Target, a DUF5405 domain-containing protein from Bacillales: MKVLIEDNLYLESDEKQFVIKKYSGKVDRDGKEQFQPKGYFSSIEGALNHLVKMKIKESTASTLSELVRDIQEIKAWISREIGV

Starting binder, a 125-residue nanobody: QVQLVESGGGVVQPGRSLRLSCAASGSTFSITRSGWYRQAPGKQRELVASIPSYLSRGNYADSVKGRFTISRDNSKNTMYLQMNSLKPEDTAVYYCYARVRLSADPVDATEYNYWGQGTQVTVSS

Co-folded model of the target and the binder:
Amino acid sequence: MKVLIEDNLYLESDEKQFVIKKYSGKVDRDGKEQFQPKGYFSSIEGALNHLVKMKIKESTASTLSELVRDIQEIKAWISREIGV
Amino acid sequence: QVQLVESGGGVVQPGRSLRLSCAASGSTFSITRSGWYRQAPGKQRELVASIPSYLSRGNYADSVKGRFTISRDNSKNTMYLQMNSLKPEDTAVYYCYARVRLSADPVDATEYNYWGQGTQVTVSS
Repeated sequence: MKVLIEDNLYLESDEKQFVIKKYSGKVDRDGKEQFQPKGYFSSIEGALNHLVKMKIKESTASTLSELVRDIQEIKAWISREIGV
Repeated sequence: QVQLVESGGGVVQPGRSLRLSCAASGSTFSITRSGWYRQAPGKQRELVASIPSYLSRGNYADSVKGRFTISRDNSKNTMYLQMNSLKPEDTAVYYCYARVRLSADPVDATEYNYWGQGTQVTVSS
């Protein structure tokens, strides 16, 4: 499984785990895409919770009400991208 | 590719307002972040405001916070900068920018930066 989240950020899985990967847009000498793993998870729920936390940490909110709104919008965006 | 075209600049008196528009056009693309920079004569280009595709709230330079508001209309691929309470210090050429993906291929994470040509904003009595 490989699902684009946004920009260069992907949610991927194999038969054992989920991984959030951030691709650099570069390839190595063998033509393999370079990426930085952002976390490994045993469940989709764990991966989604971490993704929400990652985006909250990137928030530039300076008040609690701004932060709460950013959190709500991030959660809604994640649900829309991965939800039904 | 993608073209960005600014409009809405002009000459206004201090304390007045202007609304800049930035229309994006081209073949298949998706915007992941967009914003506005400005450059006054003899100064470095500086960030004014930026907004990621997933938030409604923008990030602003301290000098414009509370006076300027960035927004977007995704149905028109257009971004706006509402500039209120303008000061002579806001006089500059304003550039829109967009960070864009050109490919729908989920494994192609390449992003490109596009800039508009600039629109002059002059605030003087």

The target site comprised strand residues (Lys2 to Glu6, Tyr10), loop residues (Asp7, Asn8, Ser59 to Ala61) and a largely acidic helical surface between Lys55 and Ile82. Nanobody numbering was sequential along the chain. All structures and binding effects described here were computed, not observed. Each step was made on the best design so far, termed the reference, and compared with it.

Step 1 introduced T32S/Y54W/P106R/V107D across the three CDRs. The old residues had no assignable contacts, because the starting design could not be placed reliably on the target. The set was predicted to improve binding and became the reference. Binder Trp54 lay against target Glu6, Lys55, Glu58, Ile74 and Trp77, while Arg106 grazed the target strands, and Ser32 and Asp107 found no consistent partner. The broad aromatic contact may have helped, but no change could be credited individually.

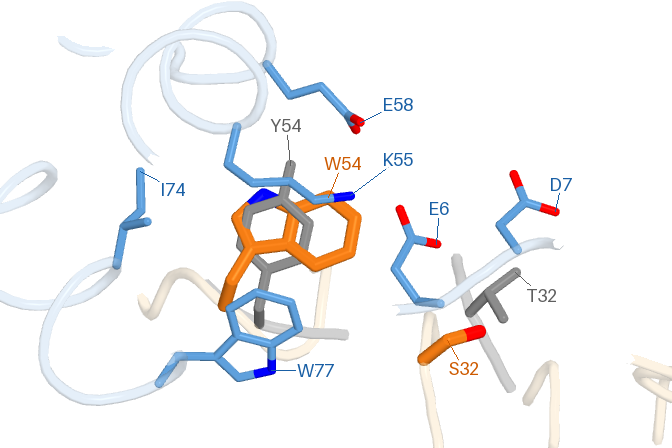
Y54W and T32S near target Glu6, Lys55, Ile74 and Trp77, with old side chains in gray, new ones in orange and target residues in blue. Here and below, any dashes link polar atoms that lie close in one sampled model; the discussion ignores those that don't recur across predictions.

In step 2, W54Y/S103G replaced that tryptophan and a CDR3 serine with no stable contact. Predicted binding was essentially unchanged, and the reference stayed. Binder Tyr54 still met target Lys55, Ile74 and Trp77, Gly103 made no lasting contact, and gains and losses elsewhere appeared to balance. Either aromatic ring seemed adequate in this background.

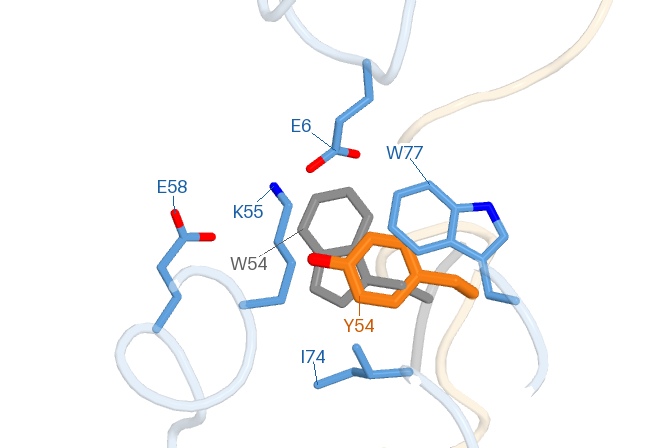
W54Y with target Glu6, Lys55, Glu58, Ile74 and Trp77.

Step 3 tested R57K/R101I/D107N/A109F. Binder Arg57 had formed salt bridges with target Glu66 and Asp70 and rested on Thr60 and Ala61. In CDR3, Arg101 had leaned on target Leu4, Ala109 had brushed Leu4, Asn8 and Tyr10, and Asp107 had no regular partner. The changes were predicted to impair binding severely, leaving no reliable binding mode. Lysine may not bridge neighboring carboxylates as arginine does, and phenylalanine may have crowded the strands, but these effects were not separated.

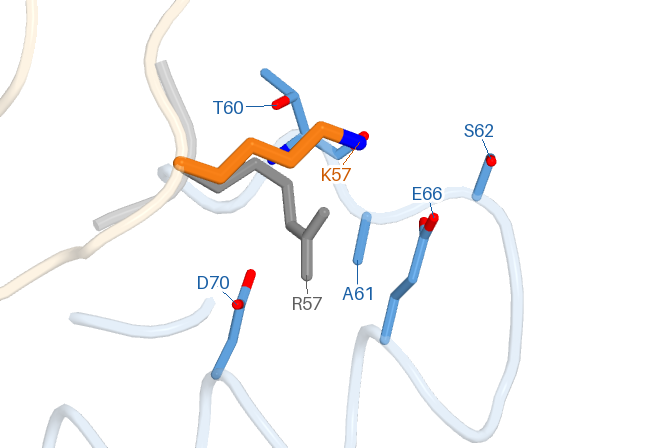
R57K, overlaid on the earlier design's pose, near target Thr60, Glu66 and Asp70.

Step 4 combined G58D/D107E. The backbone of binder Gly58 had hydrogen-bonded to target Thr60, whereas Asp107 had no persistent contact. A large impairment of binding was predicted, and the complex could not be modelled with confidence. Losing glycine's conformational freedom, or adding negative charge near an acidic surface, could have been responsible.

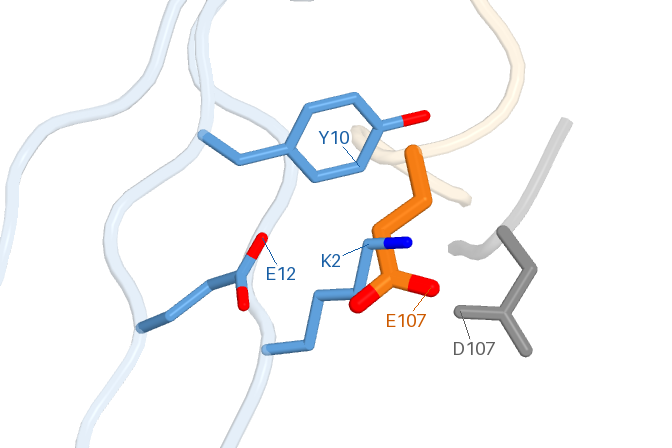
D107E, overlaid on the earlier design's pose, near target Lys2, Tyr10 and Glu12.

Step 5 made S53L/G58L/R101L/R106Y. Binder Ser53 and Gly58 had hydrogen-bonded to target Trp77 and Thr60, respectively, Arg101 had contacted Leu4, and Arg106 had lightly touched Lys2, Val3 and Tyr10. This set was predicted to impair binding strongly and gave no dependable placement. It enlarged two small CDR2 residues and removed two positive charges, any of which might have mattered.

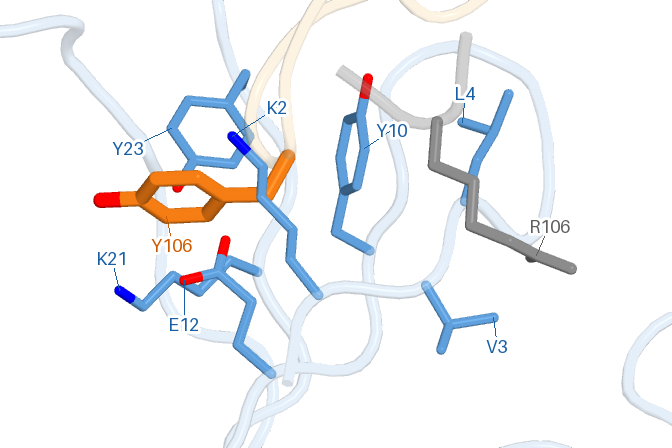
R106Y, overlaid on the earlier design's pose, near target Lys2, Val3, Leu4 and Tyr10.

In step 6, S53D/S56K replaced two CDR2 serines: the one bonded to target Trp77, and Ser56, whose backbone and side chain both hydrogen-bonded to target Glu73. The pair was predicted to impair binding greatly, with no well-defined complex. Although lysine could in principle pair with glutamate, short neutral hydroxyl groups probably fitted this helix better than charged side chains.

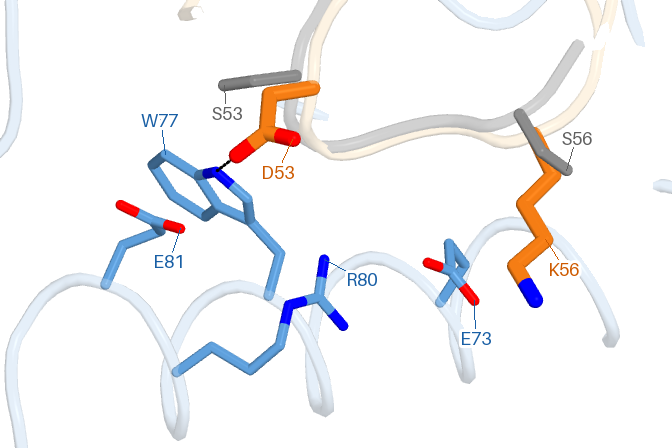
S53D and S56K with target Glu73, Trp77, Arg80 and Glu81.

Step 7 introduced L55G/D105T. Binder Leu55 had rested against target Ser59, Asp70 and Ile74, while Asp105 had no stable partner. The changes were predicted to improve binding and were carried forward. Gly55 only skimmed target Glu73, and Thr105 made no regular contact, but the binder shifted. Its Ser53 gained a hydrogen bond to target Glu6 and contact with Trp77, while its Ser56 released Glu73. Repositioning or the removal of a negative charge might explain the gain, which the local contacts did not.

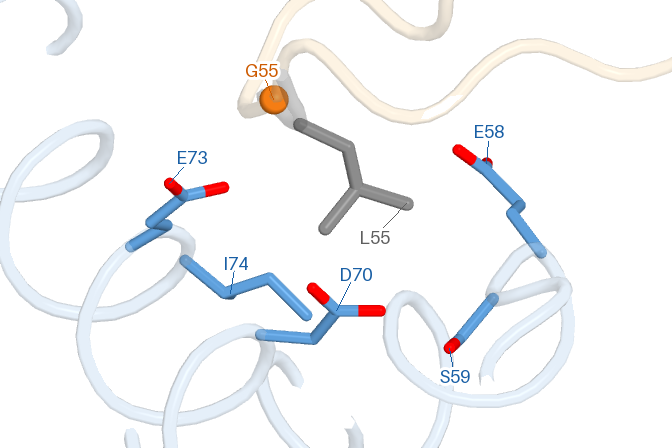
L55G with target Ser59, Asp70, Glu73 and Ile74.

Step 8 applied S32D/W54Y/L102Y/D107V. Binder Ser32 now hydrogen-bonded to target Glu6, and Trp54 hydrogen-bonded to Glu58 while covering Lys55, Ser59, Asp70, Ile74 and Trp77. Leu102 and Asp107 lacked consistent contacts. Binding was predicted to be heavily impaired, and no credible arrangement emerged. Repulsion between binder Asp32 and target Glu6 was one possible cause, and the smaller ring at position 54 another.

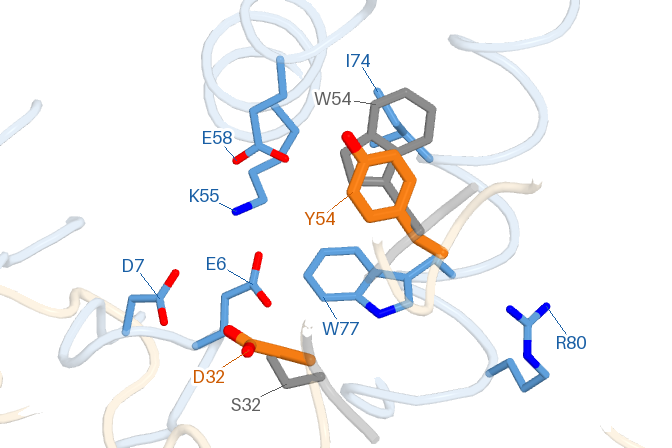
W54Y and S32D, overlaid on the earlier design's pose, near target Glu6, Asp7, Glu58 and Trp77.

Step 9 made W54Y alone, removing the same extensive tryptophan contacts. This too was predicted to impair binding severely, with no reliable placement, so it could by itself account for step 8. Tyrosine had been tolerated beside binder Leu55 in step 2. Beside Gly55, the larger indole was probably needed to cover target Ser59 and Asp70, which the leucine had once contacted.

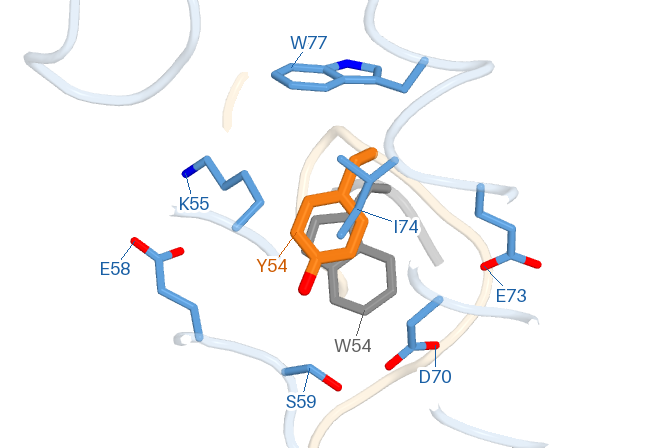
W54Y with target Lys55, Glu58, Ser59, Asp70, Ile74 and Trp77.

In step 10, D107V replaced a CDR3 aspartate that had no steady partner. The change was predicted to improve binding and entered the reference. Binder Val107 made only slight contact with target Lys2 and Val3, but its surroundings reorganized. Binder Arg106 formed hydrogen bonds with the target Leu4 backbone, including a main-chain pairing, as Arg101 gave up its bonds to Leu4 and Ile5. Binder Arg99 also gained a hydrogen bond to target Asn8. Valine favors extended conformations and may have helped CDR3 align with the target strand.

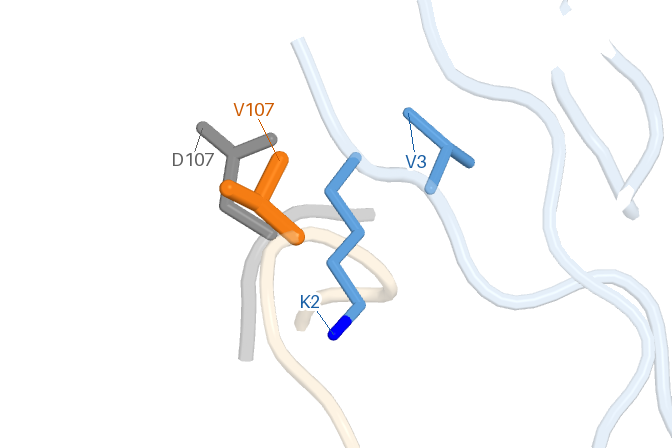
D107V with target Lys2 and Val3.

Step 11 paired W54Y/G55L. Binder Trp54 had hydrogen-bonded to target Glu58 and lain against Ser59, Asp70, Ile74 and Trp77, while Gly55 had just reached Glu73. Together the changes were predicted to improve binding, giving a new reference. Binder Tyr54 hydrogen-bonded to target Glu6 and retained Ile74 and Trp77, and Leu55 took over the Asp70 contact. Binder Ser56 regained target Glu73, and Arg57 bonded to Thr60. Binder Arg33 lost a salt bridge to target Asp7 but also an unfavorable approach to Lys55. The contrast with step 9 suggested that the smaller ring needed a bulky neighbor, although Val107 was now present too.

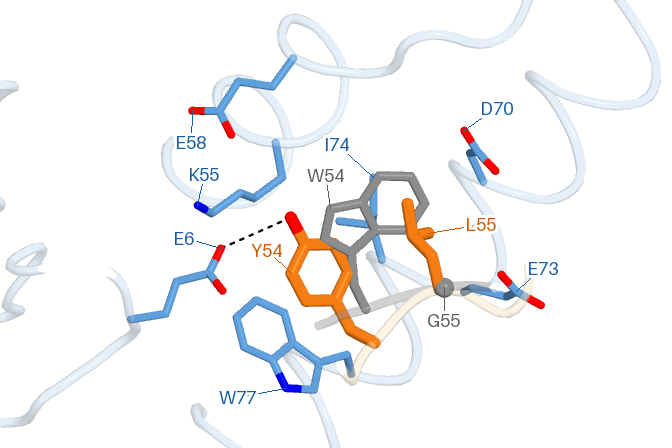
W54Y and G55L with target Glu6, Asp70, Glu73, Ile74 and Trp77.

Step 12 tested S56T/A109V. Binder Ser56 had hydrogen-bonded to target Glu73, and Ala109 had sat against Leu4 with its backbone bonded to Tyr10. The prediction was a large impairment of binding. Thr56 preserved the Glu73 bonds and added packing, while Val109 kept the Tyr10 bond but lost Leu4. These modest differences did not explain the size of the effect, though branching may have been poorly accommodated at either position.

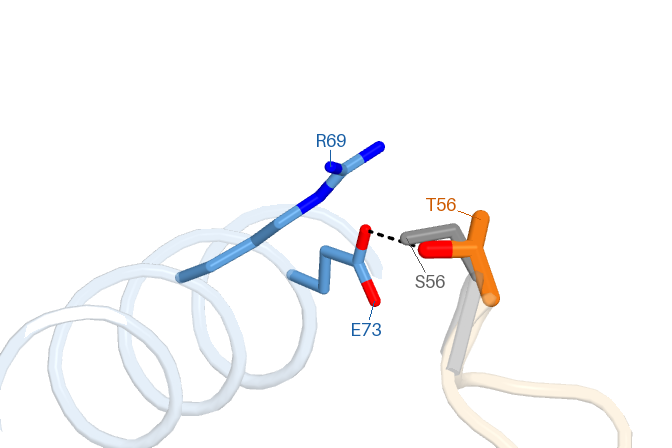
S56T with target Arg69 and Glu73.

In step 13, N59D altered a CDR2 asparagine lying against target Thr60. It was predicted to leave binding about the same and was not retained. Binder Asp59 added a hydrogen bond to Thr60, but Arg33 lost its salt bridge with target Glu6, and the two effects may have cancelled.

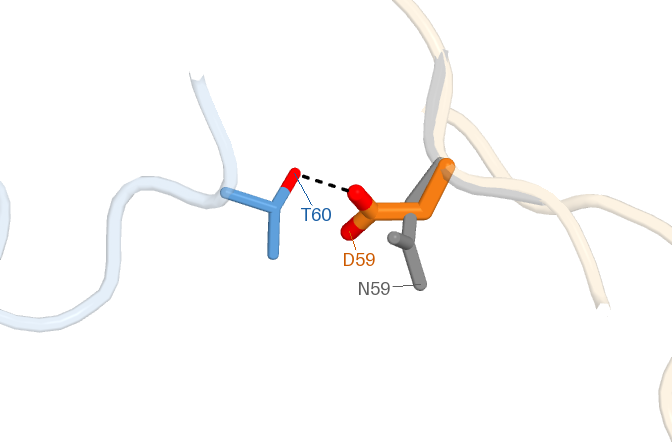
N59D with target Thr60.

Step 14 made R106P. Binder Arg106 had hydrogen-bonded to the backbone of target Leu4 and Ile5, formed a salt bridge with Glu81 and rested on Ile82. This single change was predicted to impair binding sharply. Pro106 touched target Val3 and kept a main-chain bond with Leu4, but the arginine's other interactions disappeared, as did the backbone pairing of binder Asp108 with target Lys2. The long, positive side chain thus appeared to tie the target's strand and helix to CDR3.

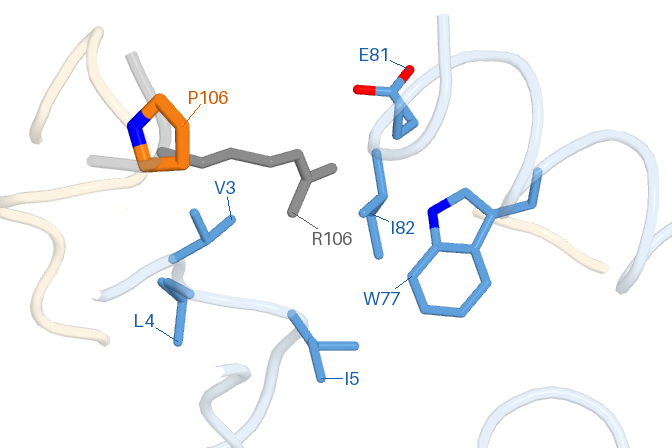
R106P with target Val3, Leu4, Ile5, Glu81 and Ile82.

Step 15 introduced R106F/A109L/T110V/E111L. Besides the Arg106 network, this affected binder Ala109 at target Leu4 and Tyr10, Thr110, which skimmed the same residues, and Glu111, which contacted Leu4 and Glu6 and bonded to the Asp7 backbone. The set was predicted to impair binding substantially. Phe106 and Val110 had no lasting contacts, and Leu109 and Leu111 touched only target Tyr10 and Asp7, respectively. Binder Tyr54 and Arg99 also lost hydrogen bonds. Hydrophobic bulk apparently could not replace the polar interactions along this strand.

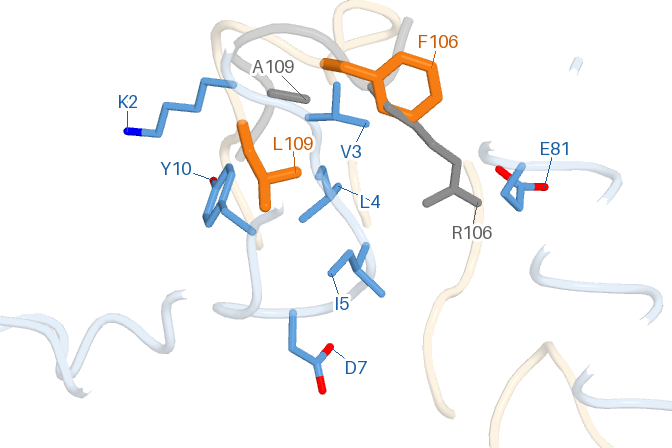
R106F and A109L with target Leu4, Ile5, Tyr10 and Glu81.

In step 16, R57Y/T110D replaced binder Arg57, which had bonded to target Thr60, contacted Ala61 and Glu66 and formed a salt bridge with Asp70, together with the lightly engaged Thr110. A severe impairment of binding was predicted, and the binder could no longer be positioned reliably. Loss of the arginine was a plausible cause, consistent with step 3, but it was never changed alone.

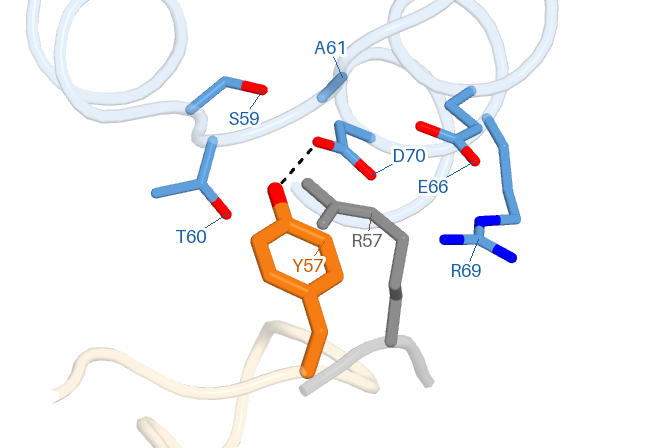
R57Y, overlaid on the earlier design's pose, near target Thr60, Ala61, Glu66 and Asp70.

The best design was the reference from step 11: QVQLVESGGGVVQPGRSLRLSCAASGSTFSISRSGWYRQAPGKQRELVASIPSYLSRGNYADSVKGRFTISRDNSKNTMYLQMNSLKPEDTAVYYCYARVRLSATRVDATEYNYWGQGTQVTVSS

It had a confidently modelled interface and was predicted to bind far better than the start. After the reversions at positions 54, 55 and 107, it differed only by T32S/D105T/P106R.

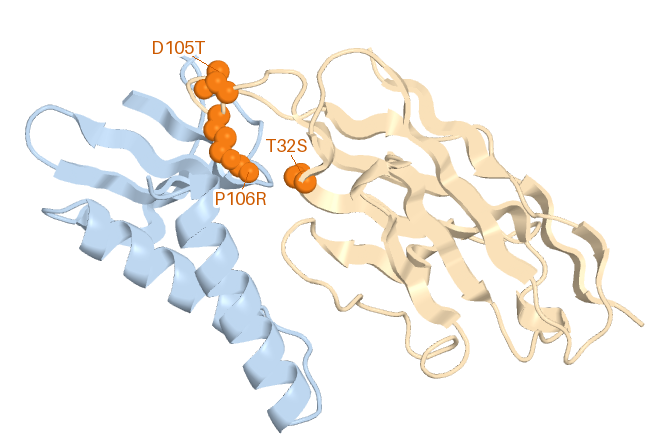
The final complex, with the target in pale blue, the binder in pale orange and side chains that differ from the start as orange spheres.

Overall, the predictions favored a binder that engaged the target's helices through CDR2 and its N-terminal strand through CDR3. In CDR2, they favored an aromatic residue at position 54 against target Ile74 and Trp77, best as tyrosine beside Leu55, with Ser56 bonded to target Glu73 and Arg57 paired with Asp70. In CDR3, the clearest preferences were Arg106, reaching the target Leu4 backbone and Glu81, and valine over aspartate at 107. Binder Asp108, a small Ala109 and Glu111 continued the contacts along the strand, while Arg33 and Arg99 paired with target Glu6 and Asp7.

The predictions disfavored proline at binder position 106 and tyrosine at 54 beside Gly55. With less certainty, because the changes came in groups, they also argued against replacing Arg57, enlarging Ser53, Ser56, Gly58 or Ala109, and trading the polar CDR3 contacts for hydrophobic bulk.